The target is a DNA-binding NtrC family response regulator from Alphaproteobacteria.

Target sequence: MVDAPLHGCRVLVIEDEFLLADELADALRDAGAMVLGPVGTVQHAIDLIRAEARIDCAVVDVNLGGEMVFPAAELLQTRGIPFFFTTGYDASALPPSFRTVLRCEKPVDLRRLQQAISAMHSDRPEGGTVMRVPTPNR

Starting minibinder: DREVREIQEHYPGSLRRDVEVLRAARRAAGGRADPDDLVDRLMAEKRGRSPVPRRLYARALRIRFREALAAQ

Computed backbone of the complex, before any changes:
Amino acid sequence: MVDAPLHGCRVLVIEDEFLLADELADALRDAGAMVLGPVGTVQHAIDLIRAEARIDCAVVDVNLGGEMVFPAAELLQTRGIPFFFTTGYDASALPPSFRTVLRCEKPVDLRRLQQAISAMHSDRPEGGTVMRVPTPNR
Amino acid sequence: DREVREIQEHYPGSLRRDVEVLRAARRAAGGRADPDDLVDRLMAEKRGRSPVPRRLYARALRIRFREALAAQ
Repeated sequence: MVDAPLHGCRVLVIEDEFLLADELADALRDAGAMVLGPVGTVQHAIDLIRAEARIDCAVVDVNLGGEMVFPAAELLQTRGIPFFFTTGYDASALPPSFRTVLRCEKPVDLRRLQQAISAMHSDRPEGGTVMRVPTPNR
Repeated sequence: DREVREIQEHYPGSLRRDVEVLRAARRAAGGRADPDDLVDRLMAEKRGRSPVPRRLYARALRIRFREALAAQ
């Protein structure tokens, strides 16, 4: 069993609720990740995505205090950074370009979140027999 | 306090949402509830085990709530 399943993974957290963002960052760090941010506004997210040379994956809240995250999510897609949304009970309003992005419903289960990130990280192409299943985040 | 200011800058949506909950709770109590007690009760409902982040957020929230009450 690996005690640090996200070791070496640089994970961006975009979440507007401060205590949840702090809790997620702590859980990700405990799993071995380096946490970028957290950031709680669309503009701070955009600034961070532009500034960071390497982001391995992102955990992204759809609604940042009334601002929709989509401009930042678009930038993640342009850079080919895998991510998934954390969202409330109703996720049906996602733009078509994001409808295939994985969603984790709130309230956020931190163990399930770590498993999802670990699956996204291990799903990266490598030589050999690893099979990629669903749609890439291009 | 720099850390409190950073919370106010980076998490304005979270603070605004919580202030609206506090204003509603104060209205439900007839406008007589102690604002600091309302903040303490809201903080008790929040997840998060680390005491430093909780204290910083509570301070940011108290500032915003008192500003909202002073405005009307």

All structures and binding effects described here are computed, not measured.

The first step mutates binder Lys46 to Pro and Tyr57 to Leu; the original residues rest against target Leu19 and Phe18, respectively. Bearing these mutations, the binder is predicted to bind far less strongly. It has no reliable placement on the target, and either lost contact could be responsible.

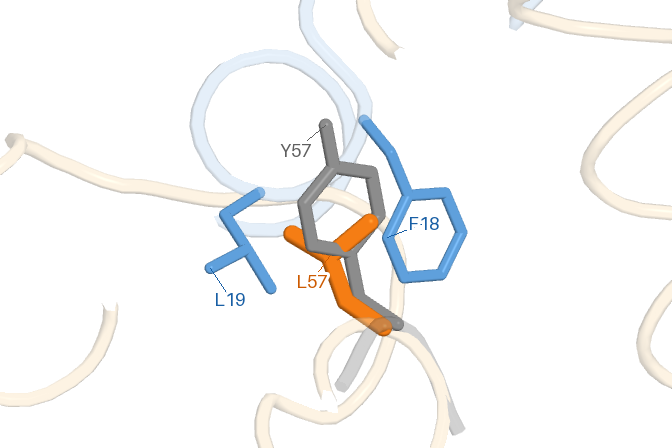
Binder Tyr57 to Leu is overlaid on the earlier pose near target Phe18 and Leu19, with the old side chain gray, the new one orange and target residues blue. Dashes in these pictures mark polar contacts in a single prediction; the text goes by what most predictions agree on, which may be fewer bonds.

Next come binder Tyr11 to Leu and Gly13 to Tyr. Tyr11, in a loop, lies against target Asp16, Glu17, Phe18, Ala21 and Gly40, while Gly13 grazes target Gly65. Of the starting design and this variant, the better predicted binder is by far the starting design. No convincing complex emerges, perhaps because leucine cannot cover the patch as a flat ring does, though added bulk at position 13 may also matter.

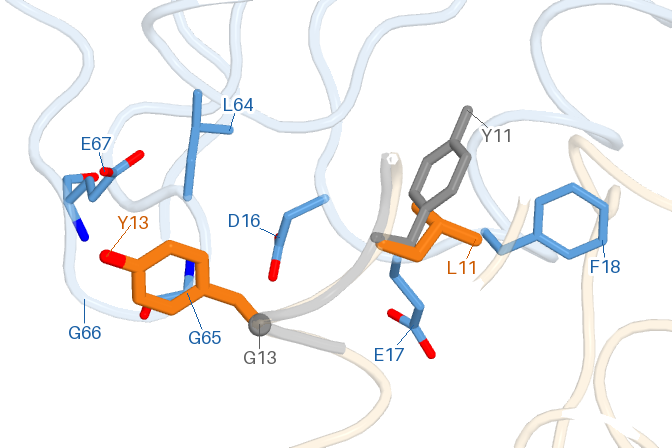
Binder Tyr11 to Leu and Gly13 to Tyr are overlaid on the earlier pose near target Asp16, Phe18 and Gly65.

In the binder's second helix, Pro12 to Thr and Ser14 to Tyr replace a contact with target Thr41 and light touches on target Asp16, Glu17 and Phe18. The result is a large loss of predicted affinity. The binding geometry is uncertain, so contacts cannot explain the loss.

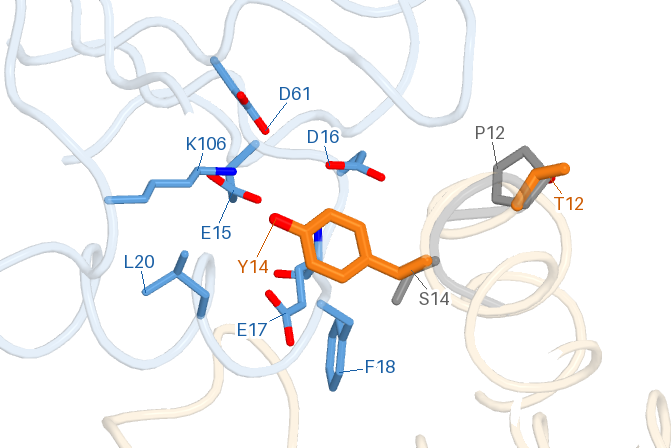
Binder Pro12 to Thr and Ser14 to Tyr are set on the earlier pose beside target Asp16, Glu17 and Phe18.

Binder Tyr57 to Val alters a fourth-helix residue that leans on target Phe18. As modelled, it appears to impair binding severely. The variant finds no dependable position. Valine probably cannot reach the target's ring, and its branched side chain is also less suited to a helix.

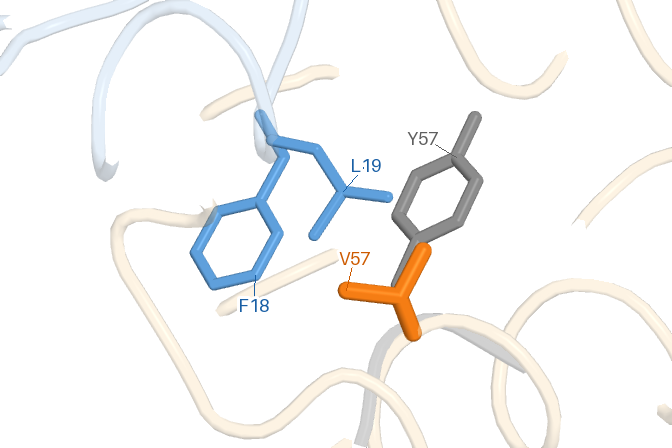
Binder Tyr57 to Val is set on the earlier pose beside target Phe18 and Leu19.

The next step pairs binder His10 to Thr with Arg16 to Thr. His10 meets target His44 and shares a backbone hydrogen bond with target Gly40; Arg16 has no consistent partner. The variant should bind less tightly than the starting design. Its placement is unresolved, but losing the ring beside target His44 is a plausible cause.

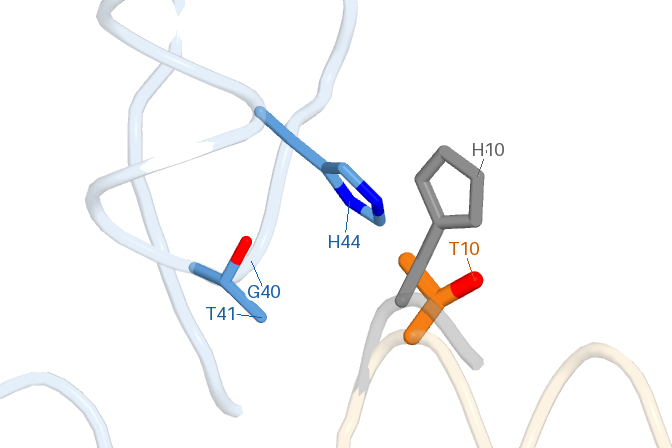
Binder His10 to Thr is shown with target Gly40, Thr41 and His44.

Binder Tyr11 to Phe removes the hydroxyl from the ring that contacts target Asp16, Glu17, Phe18, Ala21 and Gly40. With this mutation, the binder likely ranks above the starting design in predicted binding, and Phe11 is carried forward. The ring gives up target Glu17, keeps its other partners and adds target Pro38 and Val39. Without a polar tip to accommodate, it presumably settles more easily against these nonpolar residues.

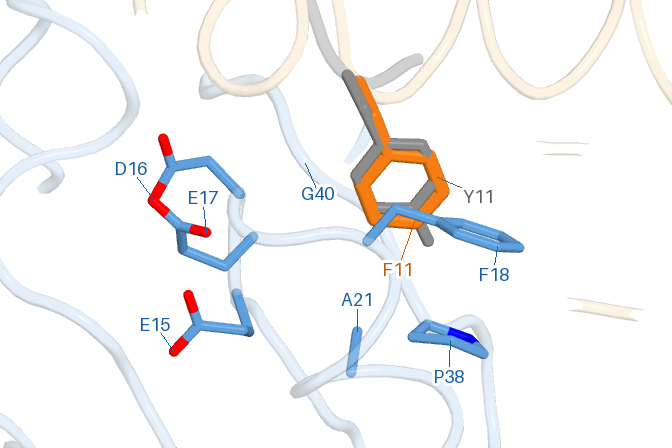
Binder Tyr11 to Phe is shown among target Phe18, Ala21, Pro38 and Gly40.

The binder's first helix then takes Ile7 to Leu and Glu9 to Ile. Ile7 sits against target Phe18, and Glu9 only brushes target Thr41 and His44. So mutated, the binder has about the same predicted binding strength, and neither change is kept. The contacts are unchanged, suggesting that either aliphatic side chain serves at position 7 and that position 9 has little surface to bury.

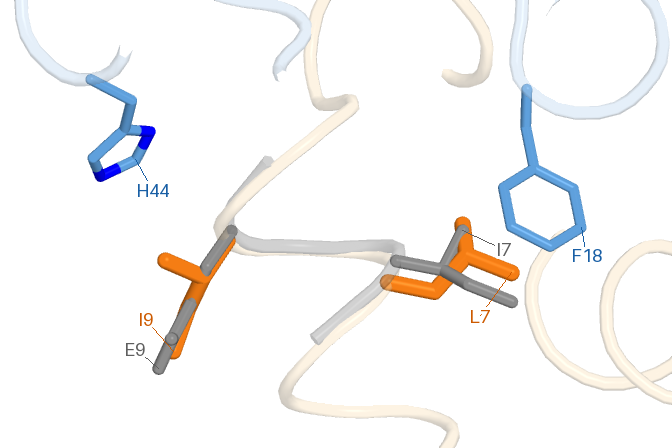
Binder Ile7 to Leu and Glu9 to Ile appear with target Phe18 and His44.

Binder Ser14 to Met is combined with Tyr57 to Val. Ser14 now hydrogen-bonds to the backbone of target Phe18, the residue Tyr57 also contacts. Between this variant and the best design so far, the prediction strongly favors the latter. No clear bound arrangement remains. Val57 is damaging alone in the starting design and may account for this, leaving methionine's effect unknown.

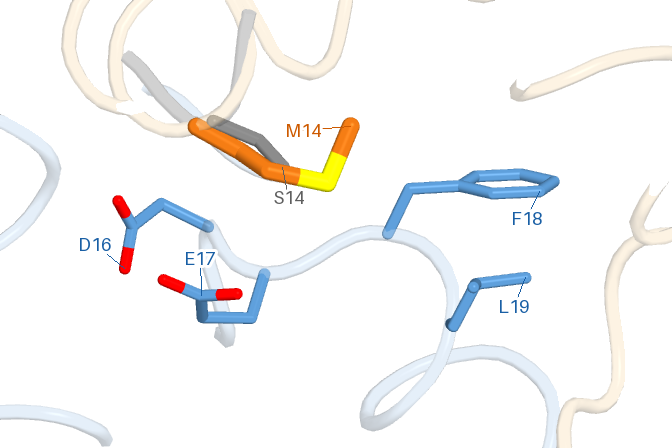
Binder Ser14 to Met is overlaid on the earlier pose near target Glu17 and Phe18.

Another step makes binder Phe11 to Thr and Arg16 to Tyr. Phe11 covers the patch around target Phe18, Ala21 and Val39, and Arg16 here hydrogen-bonds to the backbone of target Gly65. Predicted affinity falls steeply. The binder cannot be placed with confidence; threonine is probably too small to replace the ring, although removing the arginine may contribute.

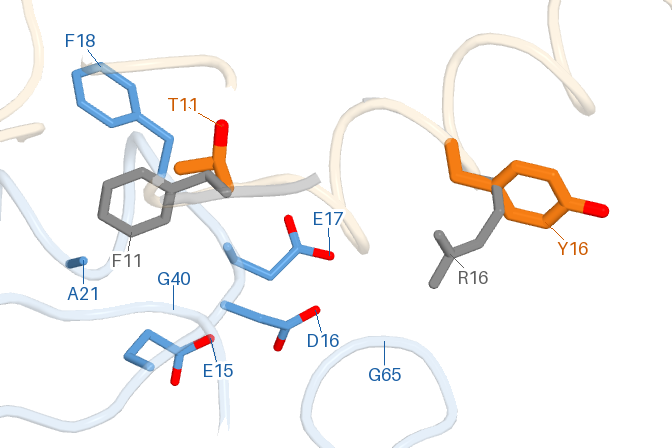
Binder Phe11 to Thr and Arg16 to Tyr are overlaid on the earlier pose near target Phe18, Ala21, Gly40 and Gly65.

Binder Glu9 to Lys and His10 to Tyr change neighbors: Glu9 skims target Thr41 and His44, while His10 contacts target His44 and bonds to the backbone of target Gly40. In the model, the pair appears to enhance binding, and both are carried forward. Lys9 only grazes target His44, and Tyr10 keeps the histidine's interactions, so contacts do not explain the gain. A larger ring could help, as could a positive charge near this acidic site.

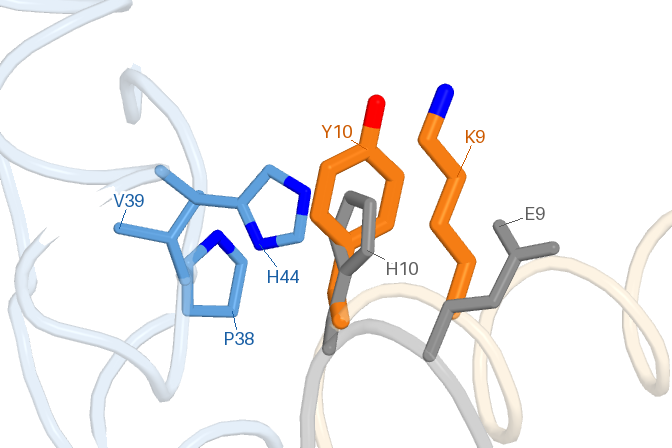
Binder Glu9 to Lys and His10 to Tyr appear with target Pro38, Val39 and His44.

Next are binder Ser14 to Asp and Gly48 to Ser. Ser14 bonds to the backbone of target Phe18, while Gly48, in a loop, makes no lasting contact. The variant is expected to bind more tightly than the best design so far, and both mutations are kept. Asp14 retains the hydrogen bond and adds contact with target Glu17. Ser48 meets target Leu19 and hydrogen-bonds to target Glu23. Binder Phe11 and Arg54 also regain contact with target Glu17 and Leu19, respectively. The newly engaged loop may supply the gain, or aspartate may accept the backbone bond better; neither mutation is tested alone.

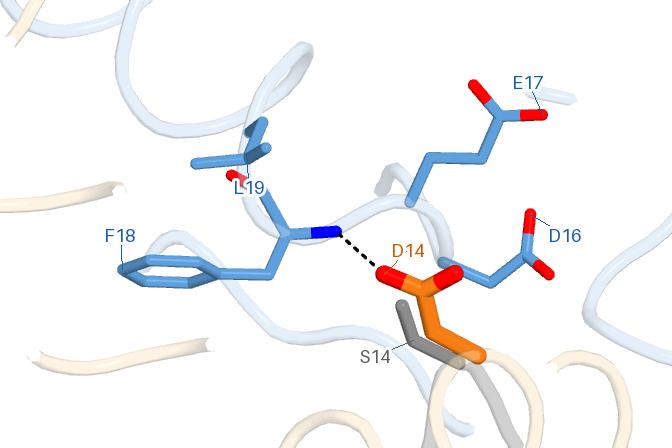
Binder Ser14 to Asp is shown with target Asp16, Glu17, Phe18 and Leu19.

Binder Tyr10 to Ser replaces a residue that now lies against target Val39 and His44 while bonding to target Gly40. With serine, the binder likely ranks far below the best design so far in predicted binding. The backbone bond survives, but both packing contacts disappear, which suggests that the ring supplies much of this position's value.

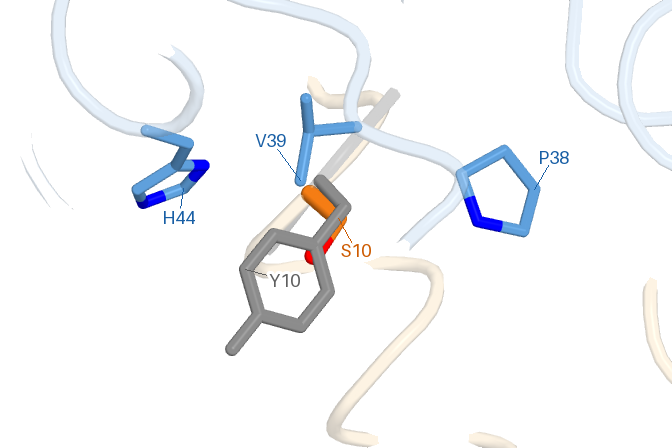
Binder Tyr10 to Ser is shown with target Pro38, Val39 and His44.

Binder Ile7 to Val and Phe11 to Glu alter two residues that touch target Phe18, with Phe11 also reaching target Asp16, Glu17, Ala21 and Pro38 through Gly40. Carrying both, the binder is predicted to bind much more weakly. It adopts no trustworthy pose. Glutamate would put a negative charge on nonpolar surface beside the target's acids, a likely penalty, though the shorter valine may add to it.

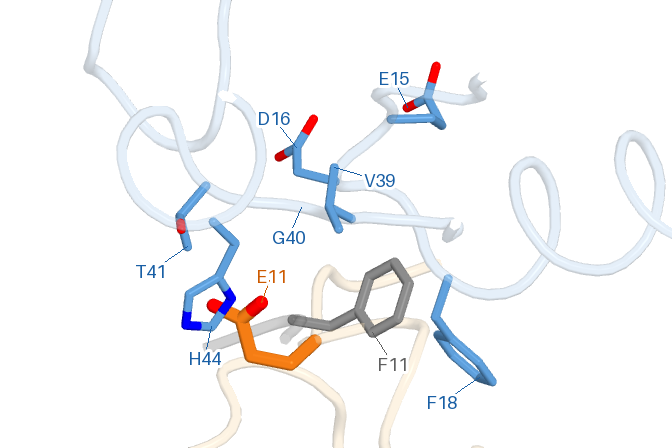
Binder Phe11 to Glu appears among target Asp16, Phe18, Val39 and Gly40.

Binder Tyr10 to Trp and Phe11 to Tyr exchange the rings lying on target Val39 and His44 and on the patch around target Phe18, respectively. Of the two designs, the best design so far is much the stronger predicted binder. Trp10 keeps target His44 but loses Val39 and the Gly40 backbone bond; Tyr11 loses target Pro38 and Val39. The larger side chains seem to fit this target loop poorly, and a new contact from binder Arg47 to target Pro107 does not compensate.

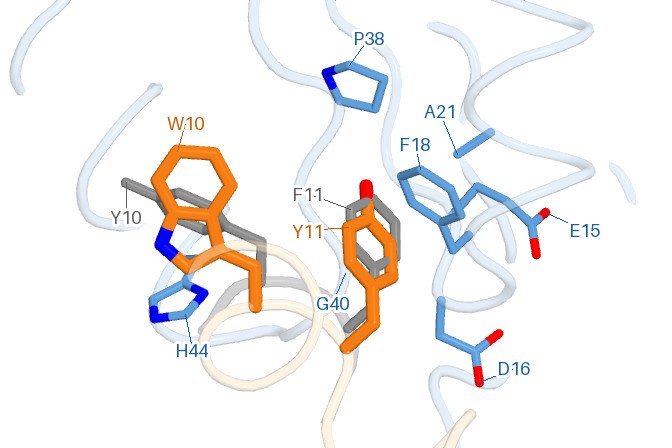
Binder Tyr10 to Trp and Phe11 to Tyr appear with target Phe18, Pro38, Gly40 and His44.

Binder Tyr10 to Thr comes with Pro53 to Ser. Tyr10 engages target Val39, Gly40 and His44, and Pro53, in the fourth helix, rests on target Phe18 and Asp22. This brings a large drop in predicted affinity. Thr10 keeps target Val39 and the backbone bond but loses His44. Ser53 still touches target Phe18 and hydrogen-bonds to Asp22, while binder Arg54 leaves target Leu19. The lost packing apparently outweighs the new bond.

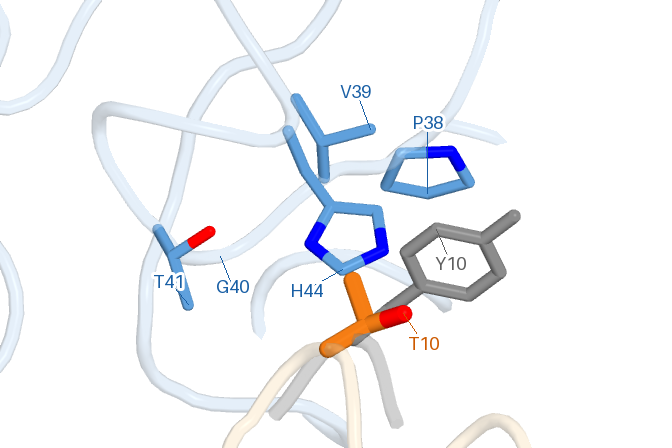
Binder Tyr10 to Thr is shown with target Val39, Gly40 and His44.

Binder Lys9 to Asn and Pro53 to Asn replace a glancing contact with target His44 and packing against target Phe18 and Asp22. Modelled together, they appear to weaken binding greatly. Those contacts persist, Asn53 adds a hydrogen bond to target Asp22, and binder Tyr57 gains target Leu19, so contacts do not account for the loss. Proline's rigidity or lysine's charge may be what is missing.

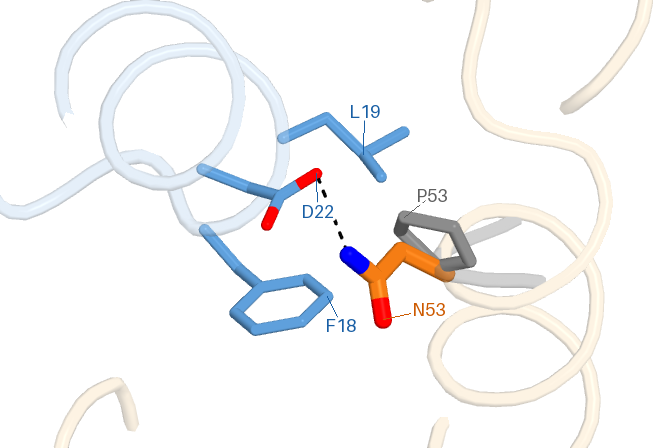
Binder Pro53 to Asn is shown with target Phe18, Leu19 and Asp22.

The best design overall carries Glu9 to Lys, His10 to Tyr, Tyr11 to Phe, Ser14 to Asp and Gly48 to Ser. It is predicted to bind far better than the start, with a confidently modelled interface.

Final sequence: DREVREIQKYFPGDLRRDVEVLRAARRAAGGRADPDDLVDRLMAEKRSRSPVPRRLYARALRIRFREALAAQ

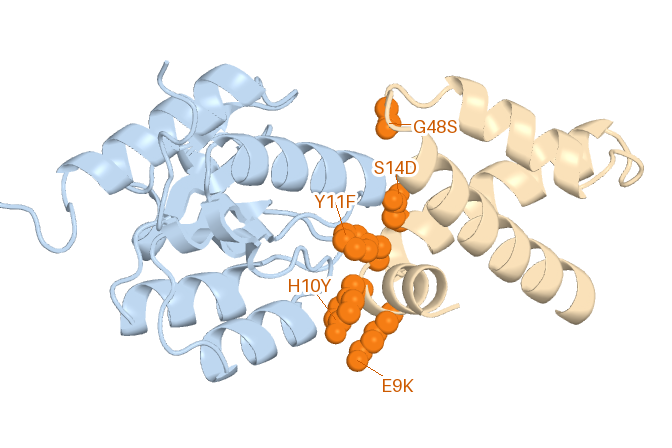
The whole complex shows the target in pale blue and the binder in pale orange, with side chains that differ from the start as orange spheres.

The predictions favor a binder that surrounds target Phe18 and fits closely against the target loop from Pro38 to Thr41. The clearest preferences, each from a single mutation, are phenylalanine over tyrosine at binder position 11, tyrosine over serine at 10, and tyrosine over valine at 57. Binder Pro53 and an aliphatic residue at position 7 complete the packing around target Phe18, while binder Pro12 covers target Thr41, and binder Lys46 and Arg54 lie against target Leu19.

Around this core, the favored design has hydrogen bonds from binder Tyr10 and Asp14 to the backbone of target Gly40 and Phe18, another from binder Ser48 to target Glu23, and a salt bridge from binder Arg17 to target Asp16. Support for binder Lys9, Asp14 and Ser48 comes only from paired mutations.

The predictions argue against small side chains at binder positions 10 and 57. On paired evidence, they also disfavor nonaromatic residues at 11, enlarging the side chains at 10 and 11 together, and replacing either interface proline, even when doing so adds a hydrogen bond.